Mutating a minibinder against cysteine dioxygenase

The target was cysteine dioxygenase from Streptomyces, or possibly one domain of it: MQPPREHPVTVAEFAGLACSIAADRSQWEHLVAYDATTRWNHLLRTGPGYEAWLLSWVPGQGSGLHDHGRSSGVLTVLVGTLTERTGRGMRALSEGAQRVFAPGYVHEVVNDTLEPAASLHVYYPGLTEMPMHTSGRCAAHTDPRPVNA

The starting design was a minibinder of 72 residues: QHMSEKEQKELVKKVLKLRKELKSEEKREEAFKELRKLYKKYGFIMDKVEFEGFSEEWLLRIFIDFVIVAFN

Co-folded model of the target and the binder:
């Protein structure tokens, strides 16, 4: 009998993690902001072999066509509705919808509604290269700490 | 759809056995056949999630993981 794993390592476990975070608004709702100039993003959590990001989307904002390299992704809609575009067509993703993408999968996500949207993105392995099309913020701010108090 | 705790534990046992059999070249085809039957009956546990870019065989392996996460 194997001991329980300390952290997620499978698609199902990462989808479960995303679902758990999404269901507990106290983990994210106070963090979400909207920025019409530069699409807002926030690194919520890092763990062994993964990163979790919050993204927001004012009407008209989109990721552009992209993939995630070697990473798989779990996208969960937290607020509003997003549209996913692929070579096979378009799909509306309503609040609570989850999409899991294999490595190398190419798609585009856009808010083509009149209401703001927000989403949670779990990448495993974590995205090591920037810029990210979905975040709009590619420059990592590794230092300084705010004001270095 | 609802599953008893006994049914849940039995399903976990079956998928763990099948996961081992998928590693055997001799048993792989029969294991996938059995796994497809289980997926037909119990795949609803994955209904909240849409998967893209995965082959059927990869999705069946993901189904094993979902059973384990949900019921183990």
């Amino acid at each position: 009998m194997q001991p329980p794993r300390e952290h997620p390592v499978t698609v199902a476990e990462f989808a479960g993690l995303a679902c758990s975070i999404a269901a507990d608004r106290s983990q994210w709702e106070h963090l979400v902001a909207y920025d019409a100039t530069t699409r807002w993003n926030h690194l919520l959590r890092t763990g062994p072999g993964y990163e979790a990001w919050l993204l927001s989307w004012v009407p008209g904002q989109g990721s552009g066509l992209h993939d995630h390299g070697r990473s798989s992704g779990v996208l969960t809609v937290l607020v509003g509705t997003l549209t996913e575009r692929t070579g096979r067509g378009m799909r509306a993703l309503s609040e609570g919808a989850q999409r899991v993408f294999a490595p190398g999968y190419v798609h585009e996500v856009v808010n083509d509604t009149l209401e703001p949207a927000a989403s949670l993105h779990v990448y495993y392995p974590g995205l090591t290269e920037m810029p990210m099309h979905t975040s709009g913020r590619c420059a990592a701010h590794t230092d300084p700490r705010p004001v270095n108090a | 759809q609802h599953m008893s705790e006994k049914e849940q534990k039995e399903l976990v046992k079956k998928v763990l056995k099948l996961r081992k059999e998928l590693k055997s070249e001799e048993k792989r085809e029969e294991a996938f056949k059995e796994l497809r039957k289980l997926y037909k009956k119990y795949g609803f546990i994955m209904d909240k999630v849409e998967f893209e870019g995965f082959s059927e065989e990869w999705l069946l392996r993901i189904f094993i993981d979902f059973v384990i996460v949900a019921f183990n």

All the structures and binding outcomes that follow were computed, and none was measured.

1. The first mutant changed the binder's glutamate 50 to asparagine, glutamate 52 to isoleucine and aspartate 65 to glutamate. The original glutamates sat on a strand paired with the target's backbone, Glu50 forming salt bridges with target Arg91 and Arg99, and Glu52 with Arg88 and Arg99. Asp65, on the binder's third helix, touched target Thr10. The mutant scored below the starting design, which remained the parent. It had no reliable predicted pose, possibly because the arginines had lost their acidic partners.

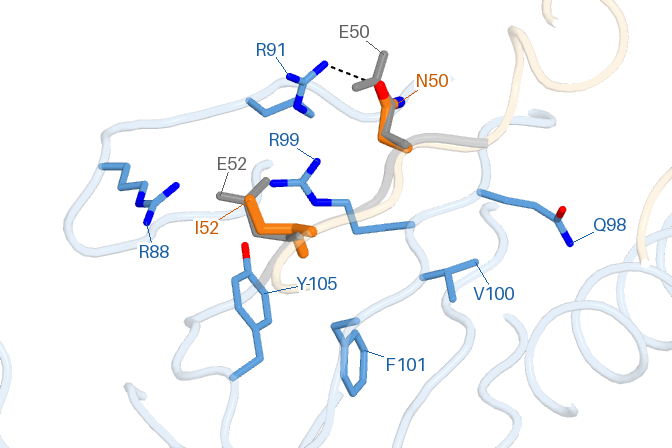
Glutamate 52 to isoleucine and glutamate 50 to asparagine near target Arg88, Arg91 and Arg99, with old side chains gray, new ones orange and target residues blue. Each close-up shows one of several predicted models, with close polar atoms joined by dashes; only those that persist from model to model count as bonds in the text.

2. Next came glutamate 52 to proline, phenylalanine 54 to valine and aspartate 65 to isoleucine. Glu52 shared backbone hydrogen bonds with target Val100 and Ala102, the loop residue Phe54 lay against target Val100, Phe101 and Ala102, and Asp65 met Thr10. The result was a predicted loss, with the binder's placement uncertain. Proline has no backbone amide hydrogen and may have disrupted the strand pairing, though its effect was not isolated.

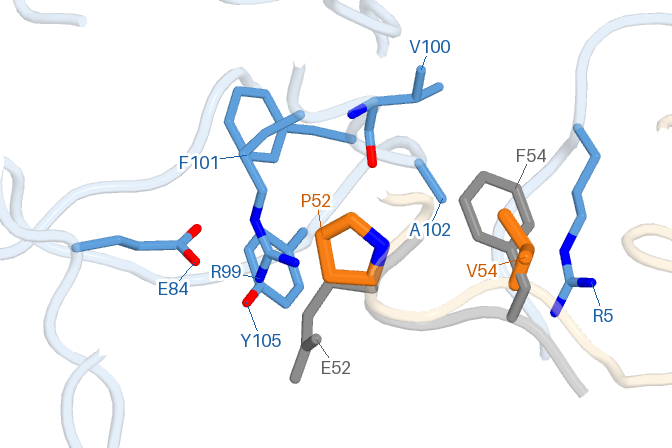
Glutamate 52 to proline and phenylalanine 54 to valine beside target Arg99, Val100, Phe101 and Ala102.

3. This mutant combined glutamate 52 to glutamine, phenylalanine 54 to glutamate and isoleucine 62 to threonine. The first two positions lay along the target's Arg99 to Ala102 stretch, while Ile62 reached from the third helix to target Val11. It ranked lower than the parent, and no dependable complex emerged. Putting polar groups against nonpolar target residues, while removing a charge near the arginines, was a plausible cause.

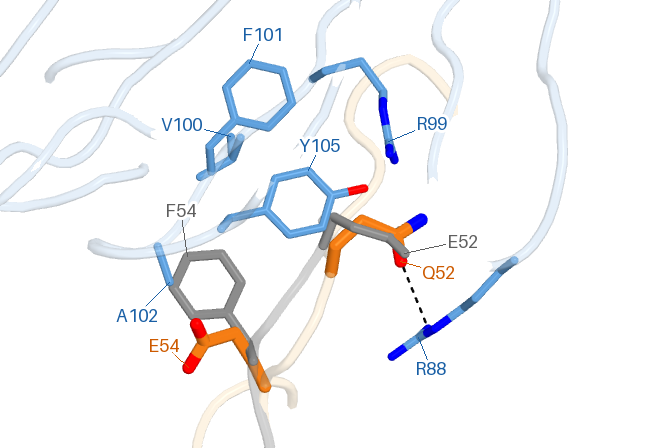
Glutamate 52 to glutamine and phenylalanine 54 to glutamate, with target Arg88, Arg99, Val100 and Phe101.

4. Glutamate 50 to serine and glutamate 52 to tyrosine replaced the partners of the target's arginines, and aspartate 65 to isoleucine replaced the neighbor of its Thr10. Predicted binding was weaker, and the pose was unresolved. Serine and tyrosine can form hydrogen bonds, but presumably could not stand in for the negative charges.

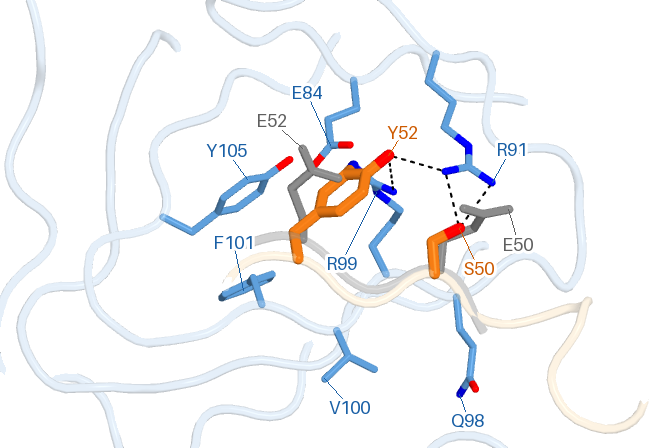
Glutamate 52 to tyrosine and glutamate 50 to serine near target Arg91, Arg99 and Tyr105.

5. Glutamate 52 to glutamine returned, now with phenylalanine 54 to histidine and phenylalanine 66 to valine. Glu52 had paired with target Arg99, Phe54 had covered Val100, and Phe66, on the third helix, had rested on target Ala12. The combination was predicted to be harmful. With no trustworthy pose, lost charge and reduced nonpolar contact were both possible explanations.

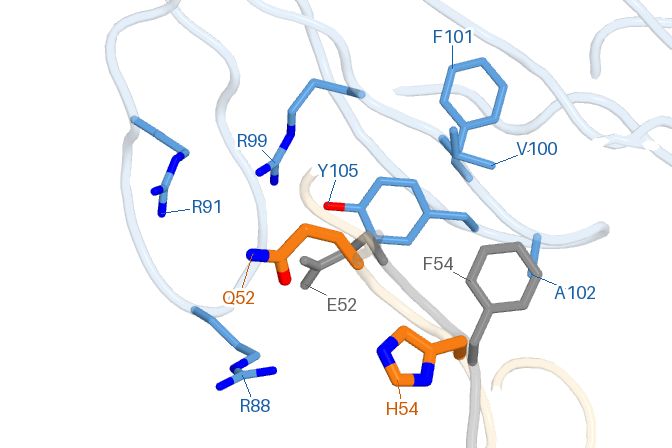
Glutamate 52 to glutamine and phenylalanine 54 to histidine beside target Arg99, Val100 and Ala102.

6. A single mutation, valine 69 to leucine, altered a third-helix residue that touched target Ala12 and Glu13. The mutant scored above the parent and took its place. Leu69 met the same target residues, so the contacts alone did not explain the gain. Leucine reaches farther and suits a helix better than valine does, and either property may have helped.

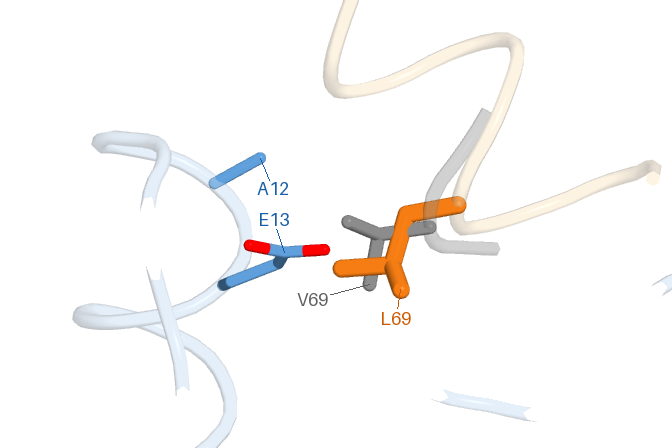
Valine 69 to leucine beside target Ala12 and Glu13.

7. The Leu69 parent received lysine 48 to leucine, isoleucine 62 to arginine and aspartate 65 to glutamate. Lys48, in a loop, only grazed target Gln98, while Ile62 and Asp65 contacted target Val11 and Thr10, respectively. A large predicted loss followed, and the binder could not be placed with confidence. A long, charged arginine was probably a poor match for Val11, although the other mutations could have contributed.

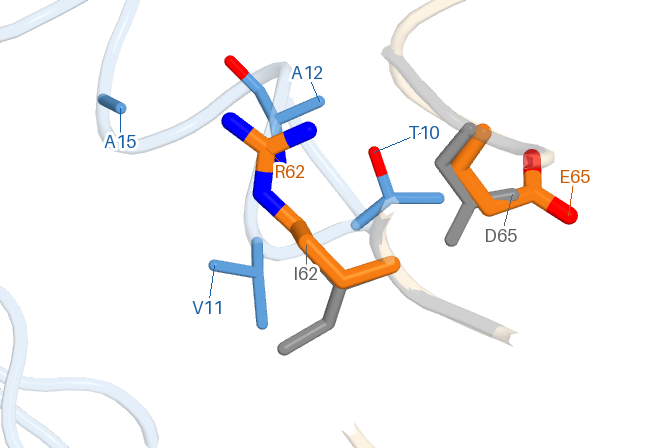
Isoleucine 62 to arginine and aspartate 65 to glutamate, overlaid on the parent's pose near target Thr10 and Val11.

8. Glutamate 52 to aspartate, phenylalanine 54 to leucine and phenylalanine 66 to isoleucine came together. In this parent, Glu52 paired with target Arg91 and Arg99, Phe54 lay over Val100 to Ala102, and Phe66 touched Ala12. The mutant ranked far lower and had no settled pose. Each mutation kept the charge or nonpolar character of the original, which suggested that reach and shape also mattered at one or more of these positions.

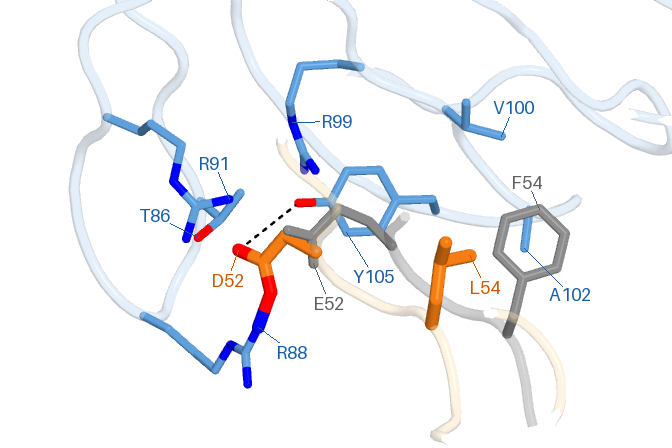
Glutamate 52 to aspartate and phenylalanine 54 to leucine, with target Arg91, Arg99, Val100 and Ala102.

9. Glutamate 50 to aspartate and glutamate 52 to lysine changed the residues facing target Arg91 and Arg99, and phenylalanine 54 to methionine changed the one against target Phe101. Predicted binding was much weaker. No reliable arrangement was found, but repulsion between the new lysine and the target's arginines was a reasonable suspect.

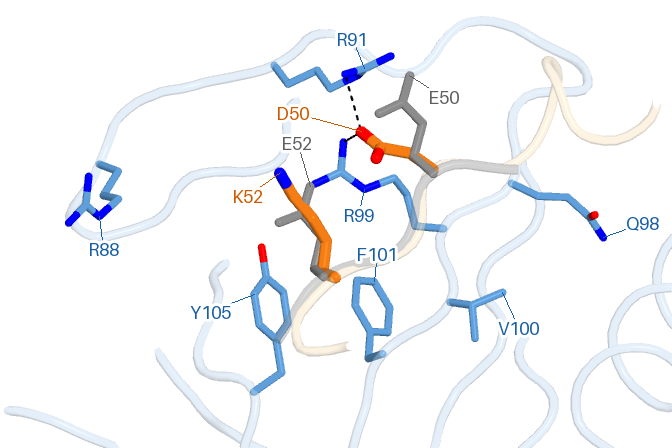
Glutamate 52 to lysine and glutamate 50 to aspartate near target Arg88, Arg91 and Arg99.

10. The next mutant carried phenylalanine 32 to lysine, lysine 48 to glutamine and valine 49 to tyrosine. Phe32, on the second helix, had no persistent target contact. In the loop, Lys48 brushed target Gln98, and Val49 touched Gln98 and Val100. This was a large predicted gain, and all three mutations passed into the new parent. Gln48 formed a hydrogen bond with Gln98, Tyr49 kept valine's contacts while reaching target Ala15, and Lys32 stayed off the interface. The loop mutations seemed the likelier contributors, with the larger ring spanning the target's strand and helix, but neither was tested alone.

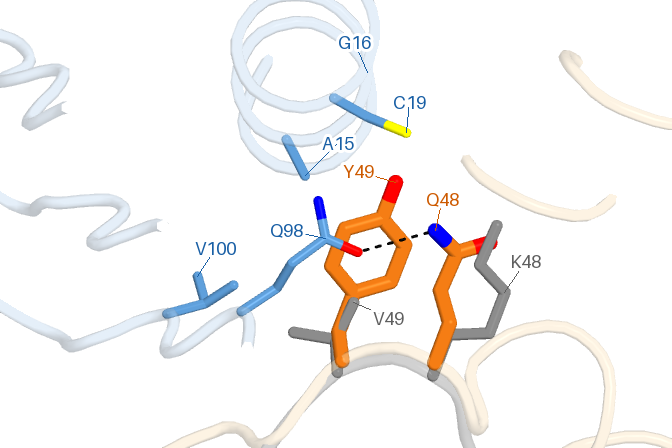
Valine 49 to tyrosine and lysine 48 to glutamine beside target Ala15, Gln98 and Val100.

11. Arginine 28 to tyrosine was combined with phenylalanine 66 to aspartate and leucine 69 to phenylalanine. Arg28, on the second helix, made no lasting contact, whereas Phe66 and Leu69 both leaned on target Ala12. The mutant scored far below the parent, with no clear pose. A carboxylate against alanine's methyl group could have been costly, as could crowding by the ring at position 69.

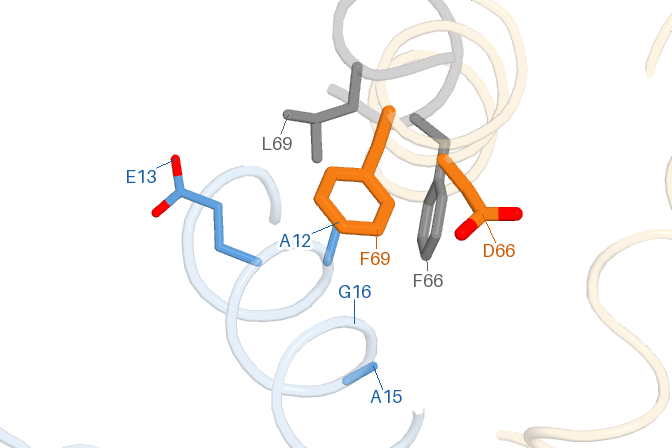
Leucine 69 to phenylalanine and phenylalanine 66 to aspartate near target Ala12, Glu13, Ala15 and Gly16.

12. Lysine 27 to phenylalanine changed a second-helix residue that did not consistently touch the target. It was predicted to be harmless, ranking about level with the parent, and was not carried forward. Phe27 found no steady partner either, which probably explained why such different chemistry mattered so little.

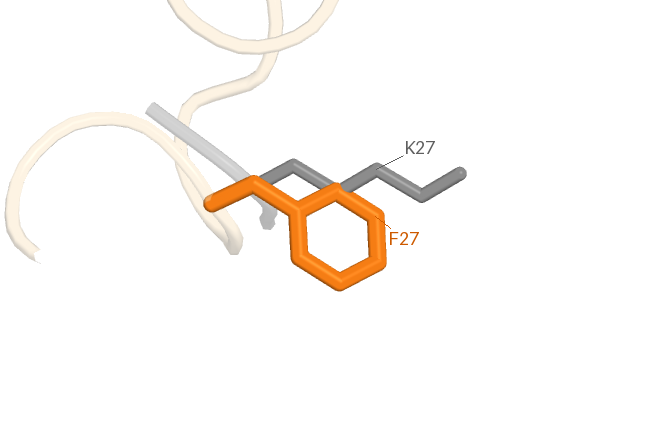
Lysine 27 to phenylalanine, with no target residue near enough to be drawn.

13. Isoleucine 62 to tyrosine altered only the third helix's contact with target Val11. Predicted binding became far weaker, and the complex was no longer well defined. The space beside Val11 apparently suited a compact nonpolar side chain. That reading also fitted the losses with threonine and arginine here, although those had come with other mutations.

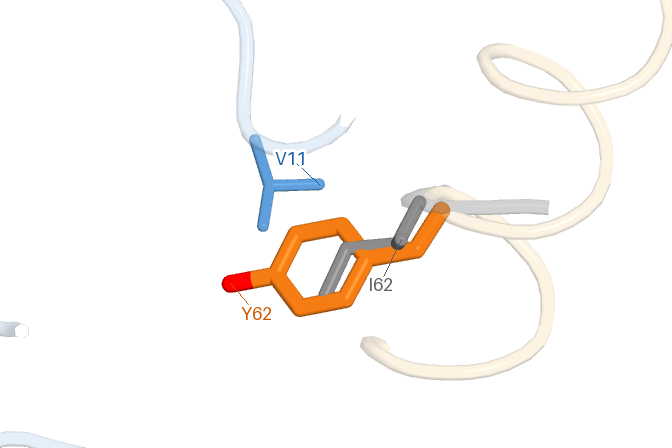
Isoleucine 62 to tyrosine beside target Val11.

14. Glutamate 50 to leucine was also made alone. Glu50 had formed salt bridges with target Arg91 and Arg99, and backbone hydrogen bonds with Gln98 and Val100. The mutant ranked much lower. Leu50 kept the strand pairing, lay against those arginines and added a backbone hydrogen bond to Arg99, but the salt bridges were gone, as was the contact between binder Leu69 and target Glu13. Backbone pairing thus seemed insufficient without the charge. The earlier mutants with asparagine, serine or the shorter aspartate here were consistent with a preference for glutamate.

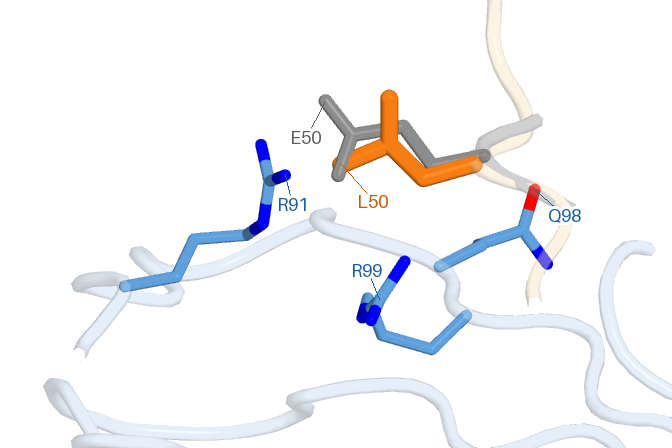
Glutamate 50 to leucine, with target Arg91, Gln98 and Arg99.

15. This mutant joined glutamate 25 to aspartate, phenylalanine 51 to tyrosine and glutamate 57 to leucine. Phe51, on the strand, sat against target Val100, while the helical residues Glu25 and Glu57 had no regular target contact. The set was predicted to be very harmful. Tyr51 still touched Val100 and the others still lacked partners, so the contacts did not explain the result. A poorly accommodated hydroxyl or an effect on the binder's fold was conceivable.

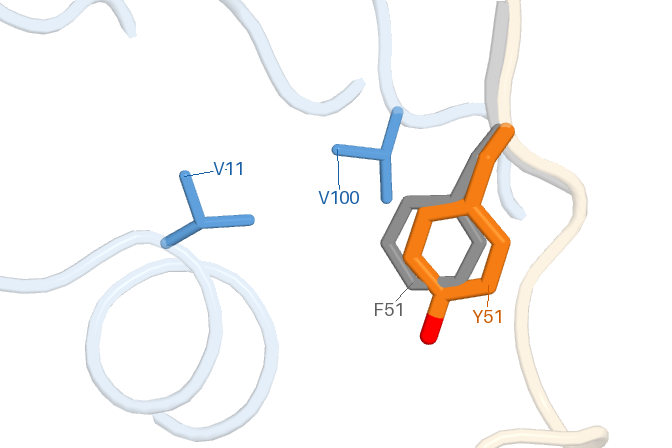
Phenylalanine 51 to tyrosine near target Val11 and Val100.

16. Arginine 28 to alanine shortened a second-helix side chain that had no stable hold on the target. Predicted binding was essentially unchanged, and the parent was kept. Ala28 was likewise unengaged. The arginine appeared dispensable, which pointed tentatively toward positions 66 and 69 as the source of the loss in mutant 11.

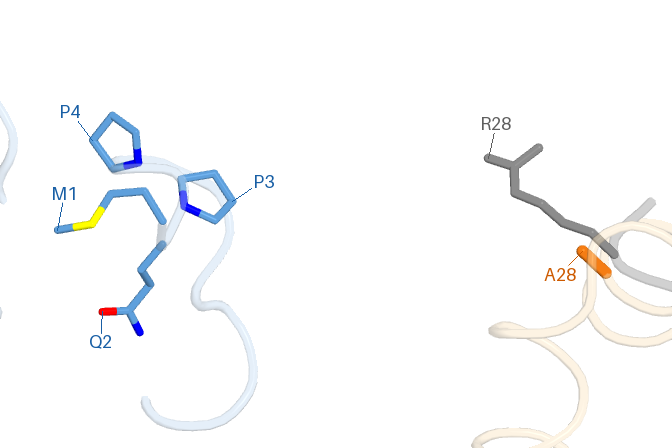
Arginine 28 to alanine, with target Met1, Gln2, Pro3 and Pro4.

17. Lysine 23 to proline accompanied phenylalanine 51 to leucine and phenylalanine 54 to leucine. Lys23, on the first helix, lay outside the interface, while both rings contacted target Val100. The predicted loss was large, and the binding geometry was uncertain. The leucines may have covered Val100 less well, or proline may have disturbed the helix.

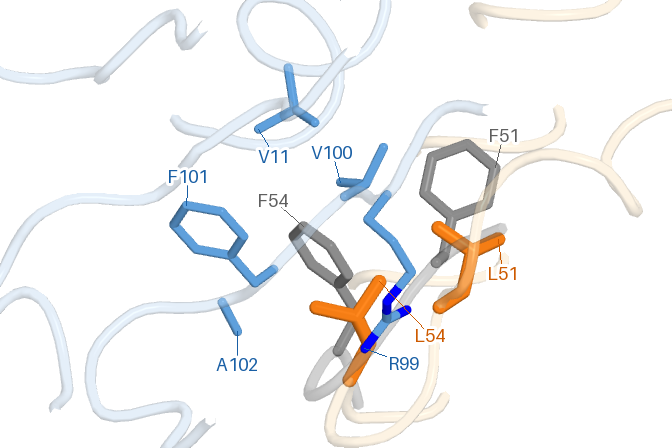
Phenylalanine 54 to leucine and phenylalanine 51 to leucine near target Val11, Val100 and Phe101.

18. Phenylalanine 54 to tyrosine came with tryptophan 58 to aspartate and leucine 60 to asparagine. Phe54 lay across target Val100, Phe101 and Ala102. On the third helix, Trp58 touched target Ala102 and Pro103, and Leu60 had no sustained contact. The mutant ranked higher and became the parent, with all three mutations. Tyr54 preserved the ring's contacts and added a hydrogen bond to the backbone of Phe101, while neither Asp58 nor Asn60 steadily engaged the target. The new bond was a plausible source of the gain, though it was not isolated, and the tryptophan's contacts seemed expendable in this setting.

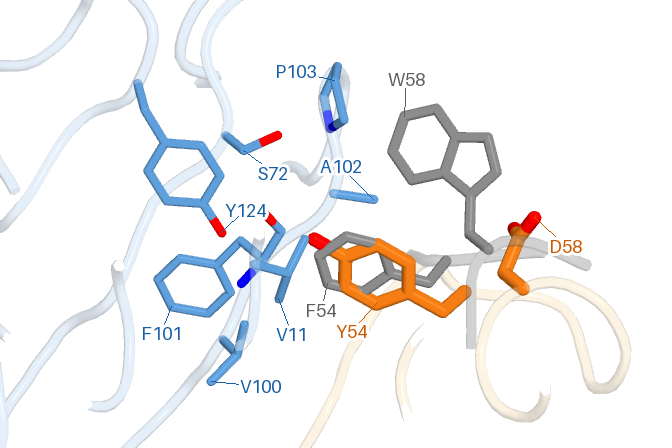
Phenylalanine 54 to tyrosine and tryptophan 58 to aspartate beside target Val100, Phe101, Ala102 and Pro103.

19. Tyrosine 54 to alanine replaced the side chain that covered target Val100 to Ala102 and bonded to the Phe101 backbone. The mutant scored far below the parent and was not kept. It gave no convincing pose, probably because a methyl group could supply neither interaction. Mutants with valine, glutamate, histidine, leucine or methionine here had also lost ground, in keeping with a preference for a six-membered aromatic ring.

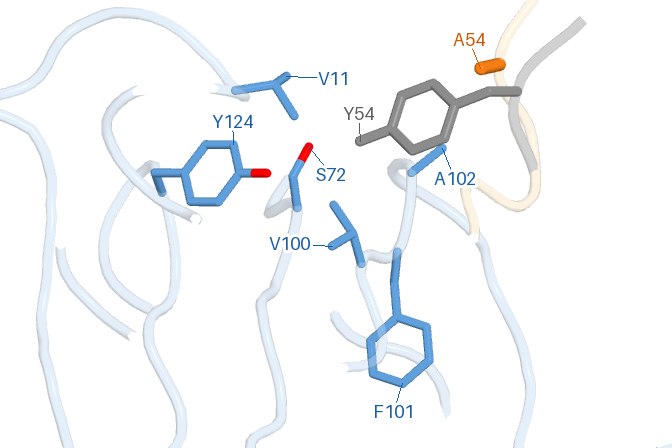
Tyrosine 54 to alanine, overlaid on the parent's pose near target Val100, Phe101 and Ala102.

The best design was mutant 18, which ranked far higher than the start and had a confidently predicted interface: QHMSEKEQKELVKKVLKLRKELKSEEKREEAKKELRKLYKKYGFIMDQYEFEGYSEEDLNRIFIDFVILAFN

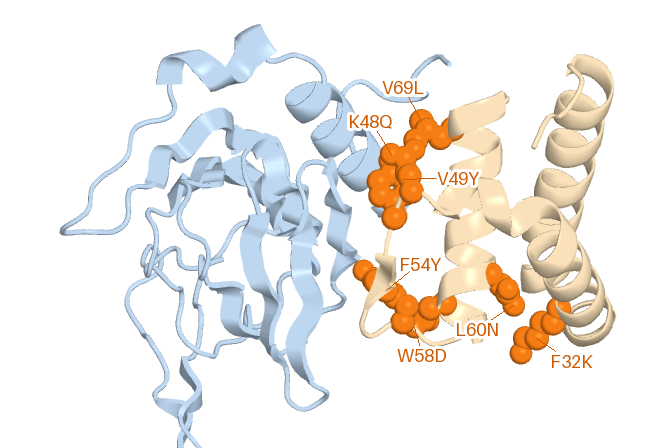
The whole final complex, with the target pale blue, the binder pale orange and side chains that differ from the start as orange spheres.

This design carried Lys32, Gln48, Tyr49, Tyr54, Asp58, Asn60 and Leu69 as its new residues. At the center of the interface, the predictions favored a binder strand paired with the target's backbone from Gln98 to Ala102. That strand did best with glutamates at positions 50 and 52, facing target Arg91 and Arg99, and phenylalanine at 51 against Val100. In the flanking loops, the favored residues combined surface coverage with hydrogen bonding: glutamine at 48 for target Gln98, tyrosine at 49 reaching Ala15, and tyrosine at 54 for the backbone of Phe101. Along the third helix, the predictions favored isoleucine at 62 against target Val11 and leucine at 69 against Ala12 and Glu13. Binder Asp65 and Phe66 completed that face, though neither was varied alone.

The predictions argued against removing the charge at binder position 50, putting a bulky or polar side chain at 62, or giving up the six-membered ring at 54. Less directly, since the evidence came from combined mutations, they disfavored neutralizing, shortening or reversing the charge of Glu52, and replacing Phe51 or Phe66. Single mutations at positions 27 and 28 made little difference. Overall, they favored long acidic side chains opposite the target's arginines and closely fitted nonpolar or aromatic ones over its valines and alanines.